The binder covers a patch made of a short helix, the strand leading into it, and nearby strand and loop residues, with charged and polar groups around a partly hydrophobic centre. This surface belongs to a 4Fe-4S ferredoxin-type domain-containing protein from an Anaerolineae bacterium, and the binder is a nanobody. All structures and outcomes here are predictions, with no binding measurements behind them.

Target: MAKRRGLVVNLERCTGCFACEVACKQEHNLPEGEKWIHVETLGPYEVNGELAMDFVPLATDKCDFCKSRVAAGREPFCVETCPTQALALHDEEQILCLLRTGPRIQICKMGD

Starting nanobody: EVQLVESGGGLVQAGGSLRLSCVASGIISDSTLLAWYRQPPGNERDWVATIYRNRLFYADSVKGRFTVSRDNAKNTLYLQMNSLEPEDTATYYCWDEPYNIWGQGTLVTVSS

A model of the two together, with the target as the first chain:
Amino acid sequence: MAKRRGLVVNLERCTGCFACEVACKQEHNLPEGEKWIHVETLGPYEVNGELAMDFVPLATDKCDFCKSRVAAGREPFCVETCPTQALALHDEEQILCLLRTGPRIQICKMGD
Amino acid sequence: EVQLVESGGGLVQAGGSLRLSCVASGIISDSTLLAWYRQPPGNERDWVATIYRNRLFYADSVKGRFTVSRDNAKNTLYLQMNSLEPEDTATYYCWDEPYNIWGQGTLVTVSS
């Protein structure tokens, strides 16, 4: 059975630029107001006496991991366009590595 | 295109040491998560060590014997392996998480 893959974000790298939303709309020709990935803003909160914010891309149930692109040997368009390389499509083993090594990550969506 | 090239593998007697290198063709920085994995003959790939920012992480089986480090000016990841055991015999791979790429591997054989 093929290993499950998931879309993950490194919260320490994401700047909240919304390039992933735009790329997803272009790739799937989405109508205005429809998003298969949406950037949530968390915060502000206080860390060591300074204000901080996080940006979290979250995929909806409609996200298909850009299966047509991936079948052609390419990465999901949201991953390809991310200017800080915060988004990645990794398999379960790689995701487990990230979870135990301590970067702040969020799972945007797990595949089946 | 970013590429990784591992080197430094070879045949060594138990108790010996080896230093593996992984040279990246792209720029690496403290925010680049880099890891070593190994694949013993006939077995699945196992995580070995990770470096992220100033944090170092090791699998229990290598803790105290292996040291991961990097030199960002040389775009190079290192694995210093001491007190080698026959069970350390494997092909060692480096992984660059942001680009999600692997090197070709370098074979380490530890004879009893």
């Amino acid at each position: 059975m093929a290993k499950r893959r998931g879309l993950v974000v490194n919260l320490e790298r994401c700047t909240g630029c919304f390039a992933c939303e735009v790329a997803c709309k272009q790739e799937h020709n989405l109508p205005e107001g429809e998003k298969w990935i949406h950037v949530e803003t968390l915060g502000p909160y206080e860390v060591n006496g300074e204000l901080a914010m996080d940006f979290v891309p979250l995929a909806t149930d409609k996200c298909d991991f850009c299966k047509s692109r991936v079948a052609a040997g390419r990465e999901p368009f949201c991953v390809e366009t991310c200017p800080t390389q915060a988004l990645a499509l990794h398999d379960e083993e790689q995701i487990l590595c990230l979870l135990r090594t301590g970067p702040r990550i969020q799972i945007c969506k797990m595949g089946d | 295109e970013v590429q990784l090239v591992e080197s430094g593998g070879g045949l060594v007697q138990a108790g010996g040491s080896l230093r593996l290198s992984c040279v990246a063709s792209g720029i690496i920085s403290d925010s680049t998560l880099l890891a070593w994995y190994r694949q013993p003959p006939g077995n699945e790939r196992d995580w070995v060590a990770t470096i992220y920012r100033n944090r170092l992480f090791y699998a229990d089986s290598v803790k105290g014997r292996f040291t991961v480090s990097r030199d960002n000016a040389k775009n190079t990841l290192y694995l210093q392996m001491n007190s080698l055991e026959p069970e350390d015999t494997a092909t060692y791979y480096c992984w660059d998480e942001p680009y999600n790429i692997w090197g070709q591997g370098t074979l380490v054989t530890v004879s009893s």

Numbering is sequential along each chain and follows no antibody scheme. At the start, CDR1 and CDR2 meet target E12, R13 and the end of the helix around T101, while CDR3 lies over Q85, H90 and Q94. Each design is made from, and compared with, the best so far, called the parent.

## Design 1: position 97

E97->K in CDR3 makes the modelled interaction much weaker. The glutamate hydrogen-bonds to target H90 and rests against H90 and L98, whereas the lysine design has no reliable placement. Lysine reverses the charge and cannot accept a hydrogen bond, which probably spoils the pairing with histidine.

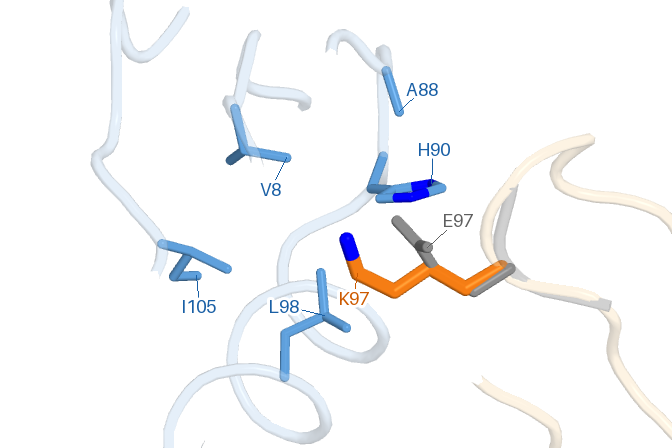
E97->K laid onto the parent's pose near target H90 and L98, with the old side chain gray, the new one orange and target residues blue. Only one of the repeated predictions is pictured each time, with dashes for its possible hydrogen bonds; a bond that most other predictions lack is treated as absent in the text.

## Design 2: positions 33 and 53

With L33->Y in CDR1 and R53->N in CDR2, the modelled interaction weakens sharply. In the parent, the leucine touches target L98 and P103, and the arginine forms a salt bridge with target E12. No dependable complex emerges after the swaps; crowding by tyrosine, loss of the charge, or both could be responsible.

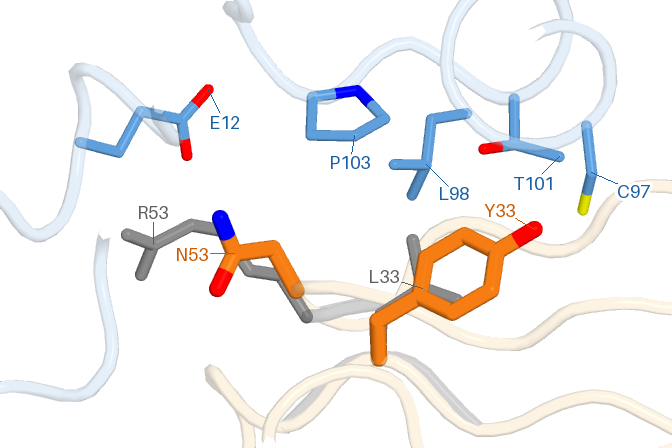
L33->Y and R53->N laid onto the parent's pose, with target E12, L98 and P103.

## Design 3: position 57

F57->P in CDR2 strengthens the modelled interaction, and this design becomes the parent. Proline keeps the contact with target T101. Binder L33, Y52 and R55 now reach that threonine too, while binder W47 loses it. Removing the bulky ring may let the neighbours settle around the end of the helix.

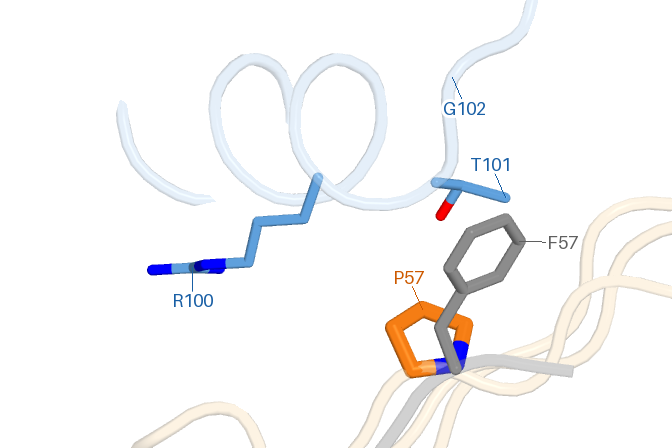
F57->P beside target R100, T101 and G102.

## Design 4: position 95

After W95->N in CDR3, the modelled interaction is far weaker. Tryptophan spreads across target H90, Q94 and C97, bridging strand and helix. The small, polar asparagine presumably cannot cover that area, and its design cannot be placed with confidence.

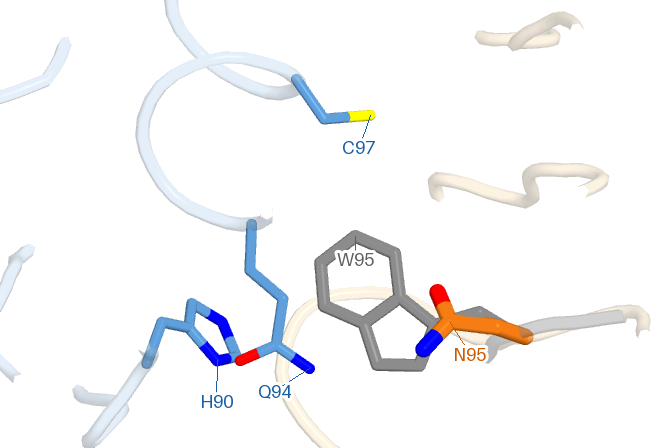
W95->N laid onto the parent's pose, facing target H90, Q94 and C97.

## Design 5: position 52

Y52->E in CDR2 greatly weakens the modelled interaction. Tyrosine hydrogen-bonds to target E12 and leans on T101 and P103. The new arrangement is uncertain, but glutamate would remove the ring and bring a negative charge close to another, a likely source of repulsion.

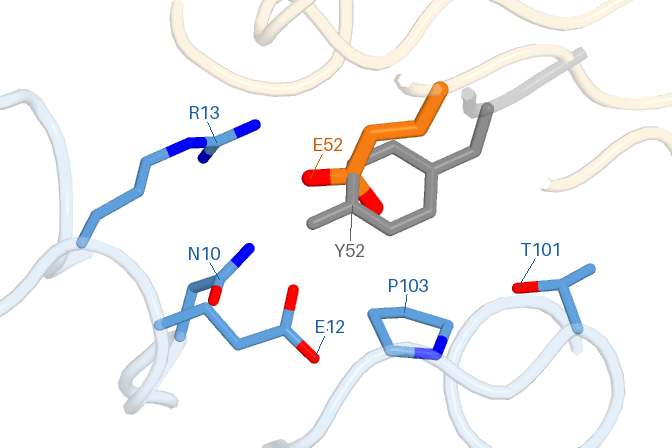
Y52->E near target E12, T101 and P103.

## Design 6: positions 31 and 99

Pairing S31->A in CDR1 with Y99->N in CDR3 leaves the modelled interaction about the same, so the parent stays. Binder residue 31 hydrogen-bonds to target R13 through its backbone, which alanine preserves. Asparagine trades the tyrosine's packing against target Q85 for a hydrogen bond, perhaps an even exchange.

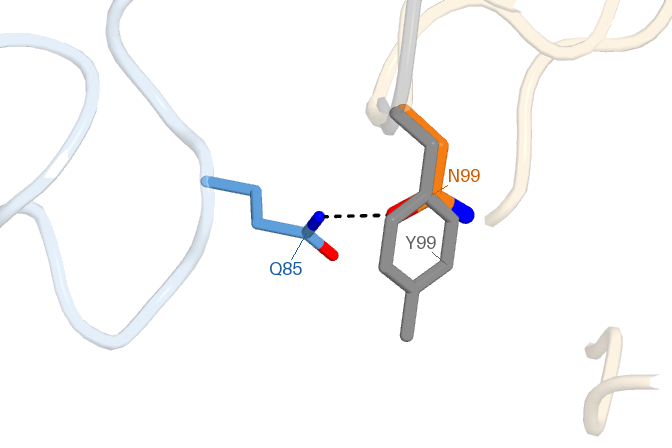
Y99->N beside target Q85.

## Design 7: positions 55 and 99

R55->L in CDR2 and Y99->R in CDR3 give a much weaker modelled interaction. Binder R55 lies against target T101 and hydrogen-bonds to the backbone of G102; leucine, with no side-chain donor, hardly reaches either. The new arginine only grazes target Q85, and binder P98 loses its backbone hydrogen bond to that residue. The cost cannot be assigned to one swap.

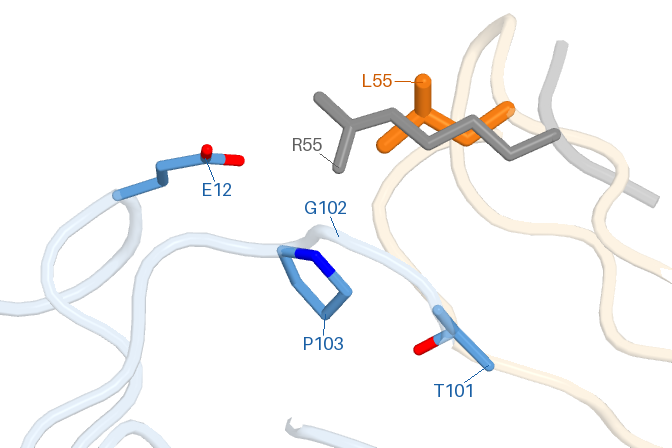
R55->L near target T101 and G102.

## Design 8: position 52

The swap Y52->N leaves the modelled interaction far weaker. The parent's hydrogen bond to target E12 and packing against T101 and P103 give way to an uncertain placement. Since asparagine is neutral, repulsion cannot explain every loss at this position, and the ring's reach and surface probably matter.

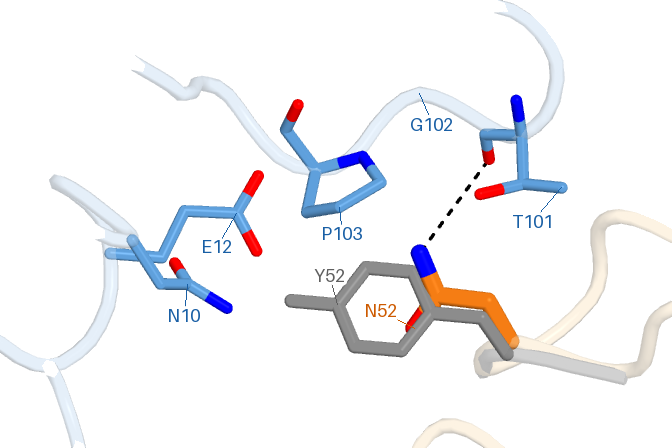
Y52->N among target N10, E12, T101 and P103.

## Design 9: position 33

With L33->G, the modelled interaction loses much of its strength. Leucine sits against target L98 and T101, and without it no trustworthy complex is predicted. Glycine probably leaves a gap over this hydrophobic spot and may also loosen CDR1.

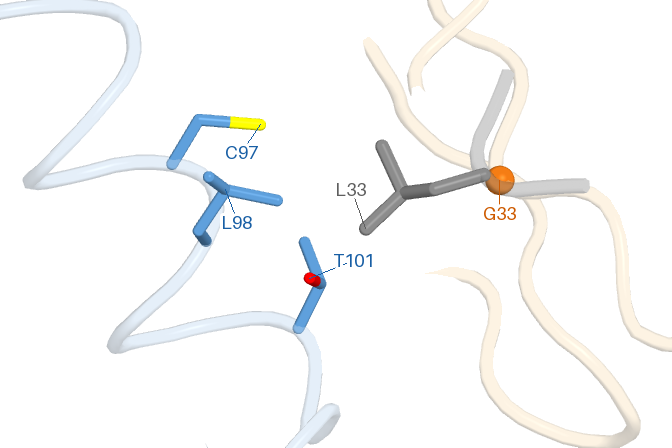
L33->G opposite target C97, L98 and T101.

## Design 10: position 50

T50->S in CDR2 yields a stronger modelled interaction and is carried forward. Threonine touches target C97 and T101; serine gives up C97 but stays against T101 and hydrogen-bonds to it. Binder Y52 also gains contact with target G102, and binder P57 with target R100. Dropping the methyl group may give the hydroxyl room to turn toward its partner.

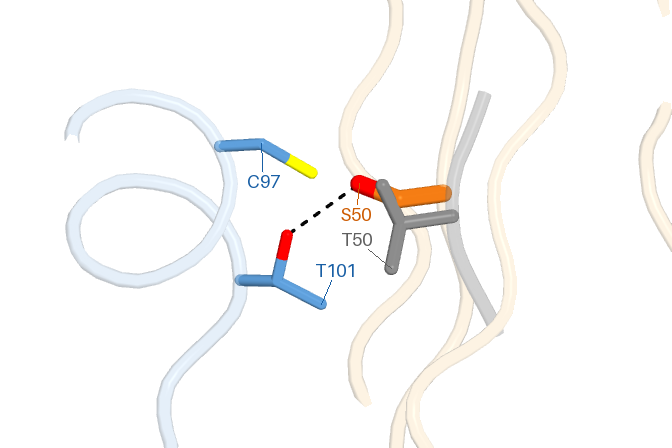
T50->S next to target C97 and T101.

## Design 11: position 98

Under P98->W in CDR3, the modelled interaction becomes much weaker. Proline touches target R13 and Q85 and makes a backbone hydrogen bond to Q85. The tryptophan design finds no convincing fit, possibly because the ring is too large or because the loop relies on proline's rigidity.

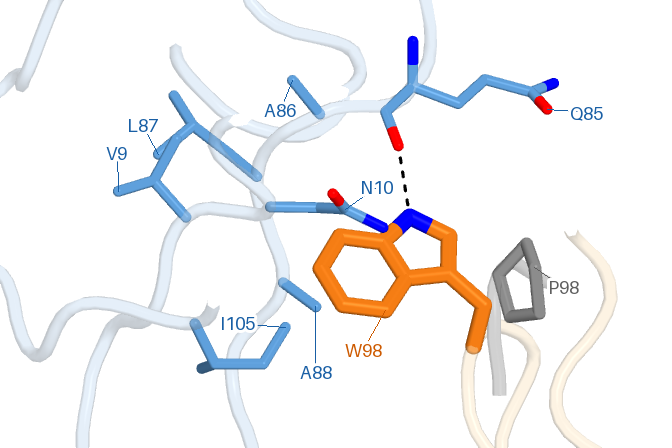
P98->W near target N10, Q85 and A88.

## Design 12: positions 31 and 57

Together, S31->L and P57->V make the modelled interaction stronger, and both pass into the parent. Leucine keeps the backbone hydrogen bond to target R13 and adds packing against it, plausibly along arginine's hydrocarbon stem. Valine touches target R100 and T101, as proline does. Elsewhere, binder Y52 gains a hydrogen bond to target N10, while binder P98 lets go of target Q85. Neither swap can be credited alone.

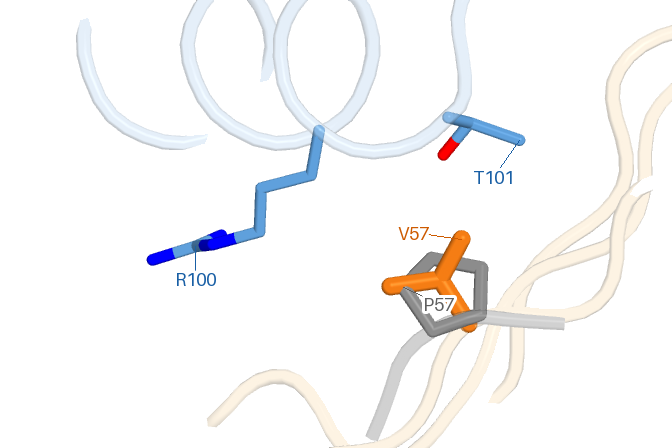
P57->V beside target R100 and T101.

## Design 13: position 50

S50->E weakens the modelled interaction severely. Serine fits against target T101 and hydrogen-bonds to it, whereas the glutamate design has no reliable docking position. A longer, charged side chain is probably hard to bury this close to the helix.

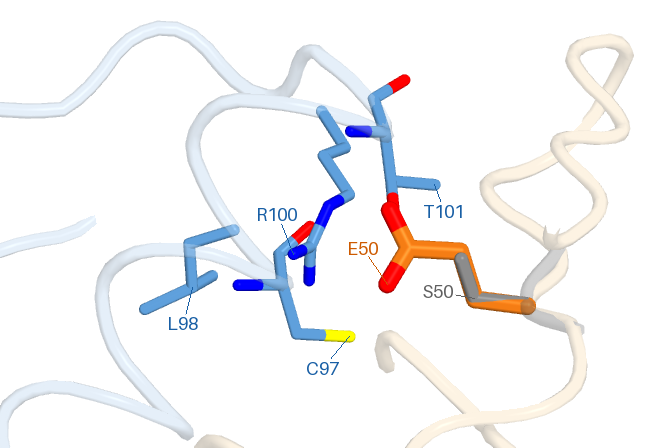
S50->E laid onto the parent's pose, near target C97, R100 and T101.

## Design 14: position 50

With S50->Y, the result is a far weaker modelled interaction. Tyrosine reaches target C97 but loses both the packing and the hydrogen bond at T101. Binder W47 also comes off target R100, and binder W95 off target C97, suggesting that the ring displaces its neighbours.

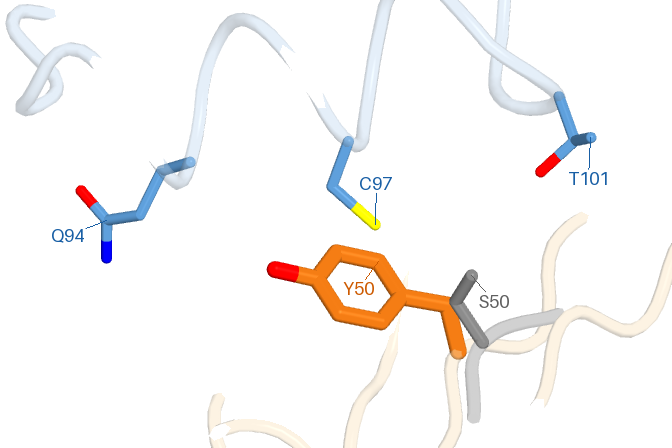
S50->Y with target Q94, C97 and T101.

## Design 15: position 99

Y99->F leaves the modelled interaction essentially unchanged and is not kept. Phenylalanine still rests on target Q85 but lacks the hydrogen bond that tyrosine makes there in this parent. Binder L31 also loses its packing against target R13. The tyrosine hydroxyl appears to contribute little.

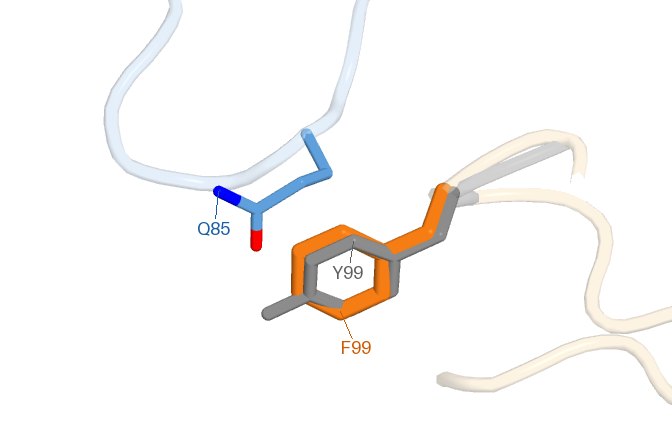
Y99->F next to target Q85.

## Design 16: position 33

L33->R produces a much weaker modelled interaction. Leucine nestles among target L98, T101 and P103. With arginine the nanobody sits differently, and the new residue touches target A88 and hydrogen-bonds to the backbone of Q85 and L87. A charge likely suits the original site poorly, and the new bonds do not appear to compensate.

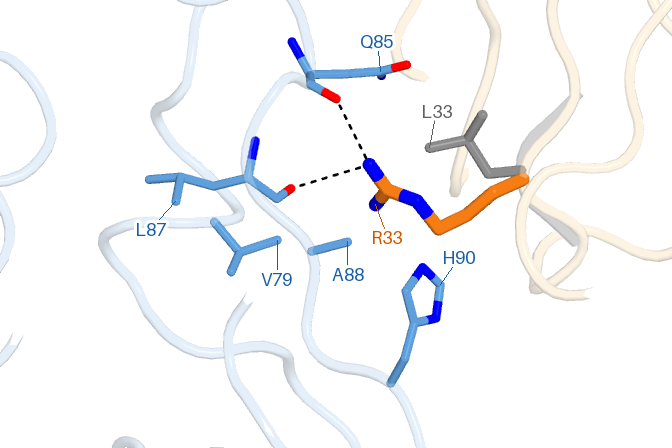
L33->R with the parent laid onto the new pose, near target Q85, L87 and A88.

## Design 17: positions 97 and 100

When E97->N and N100->S are combined in CDR3, the modelled interaction gets far weaker. In the parent both residues lie against target H90. The glutamate hydrogen-bonds to it, while the asparagine bonds to target Q94 and the backbone of L89. Shorter side chains may fall short of these partners, but the new placement is too uncertain to tell, and the two effects cannot be separated.

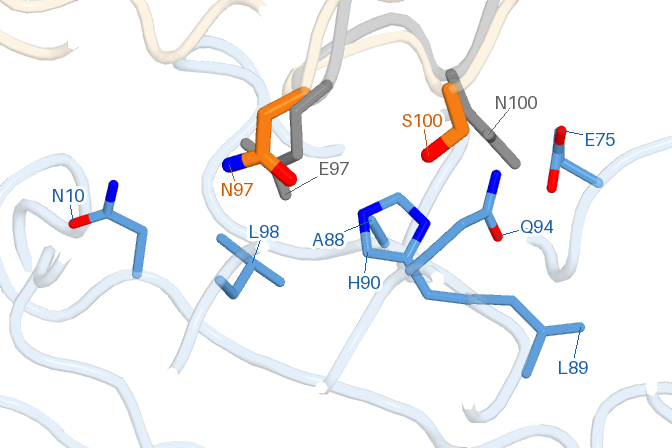
E97->N and N100->S laid onto the parent's pose, around target L89, H90 and Q94.

## Design 18: positions 52 and 100

Y52->F with N100->P greatly weakens the modelled interaction. Phenylalanine lies along target T101, G102 and P103 but loses tyrosine's hydrogen bonds to N10 and E12. Proline gives up target L89, H90 and Q94 and merely brushes E75. Among other shifts, binder E97 loses its hydrogen bond to target H90, and the backbone bond of binder L31 moves from target R13 to N10. Lost polar contacts at either swapped site could explain the drop.

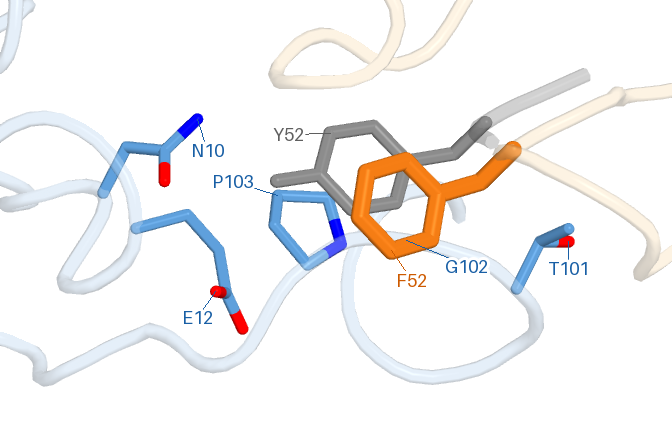
Y52->F among target N10, E12, T101 and P103.

## Design 19: positions 98 and 99

After P98->L and Y99->K, the modelled interaction is much weaker. Leucine keeps proline's contact with target R13, but lysine scarcely meets target Q85, where tyrosine packs and hydrogen-bonds. Binder L31 also loses target R13, and binder L33 exchanges target P103 for C97. New framework contacts, including binder Y37 to the backbone of target E93, suggest a wider shift that either swap could cause.

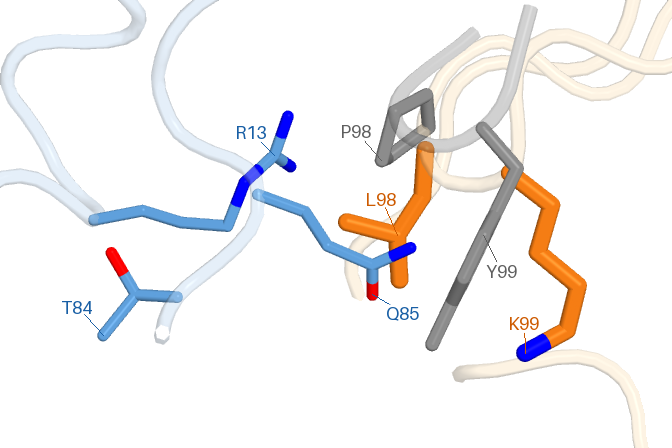
P98->L and Y99->K near target R13, T84 and Q85.

## The final design and the target's preferences

The best overall is design 12, which carries S31->L, T50->S and F57->V, the last reached by way of proline. Its modelled interaction is far stronger than that of the starting nanobody, and its interface is predicted with confidence.

Final nanobody: EVQLVESGGGLVQAGGSLRLSCVASGIISDLTLLAWYRQPPGNERDWVASIYRNRLVYADSVKGRFTVSRDNAKNTLYLQMNSLEPEDTATYYCWDEPYNIWGQGTLVTVSS

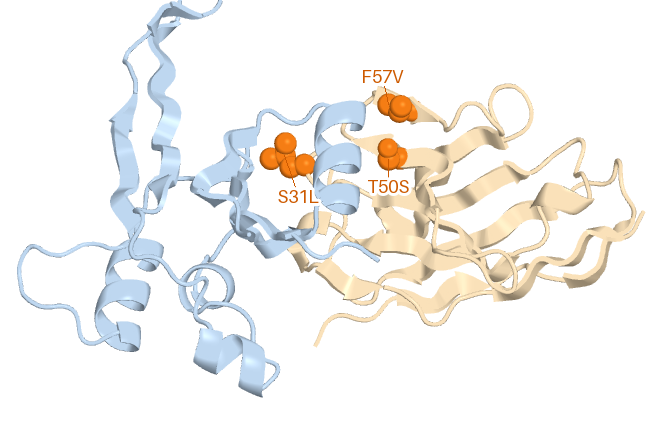
The whole final complex, with the target pale blue, the binder pale orange and the side chains that differ from the start as orange spheres.

The predictions favor a hydrophobic centre, with binder L33 against target L98, T101 and P103, and binder W95 across target H90, Q94 and C97. Around it they favor polar groups that reach their partners: binder E97 at target H90, and the ring and hydroxyl of binder Y52 at target P103, N10 and E12. The hydrogen bonds of binder N100 and the salt bridge of binder R53 also look worth keeping, although both residues change only in paired swaps.

The predicted gains cluster near target T101, which prefers a small hydroxyl side chain at binder position 50 and a compact nonpolar one at 57. Leucine at 31 may help by packing against target R13. Binder position 98 fares best as proline, while 99 tolerates tyrosine, phenylalanine or asparagine beside target Q85.

In the binder, the predictions argue against glycine or arginine at 33, bulk or negative charge at 50, small polar replacements for the rings at 52 and 95, charge reversal at 97 and tryptophan at 98. A positive charge at 99 is also suspect, though that evidence comes only from paired swaps.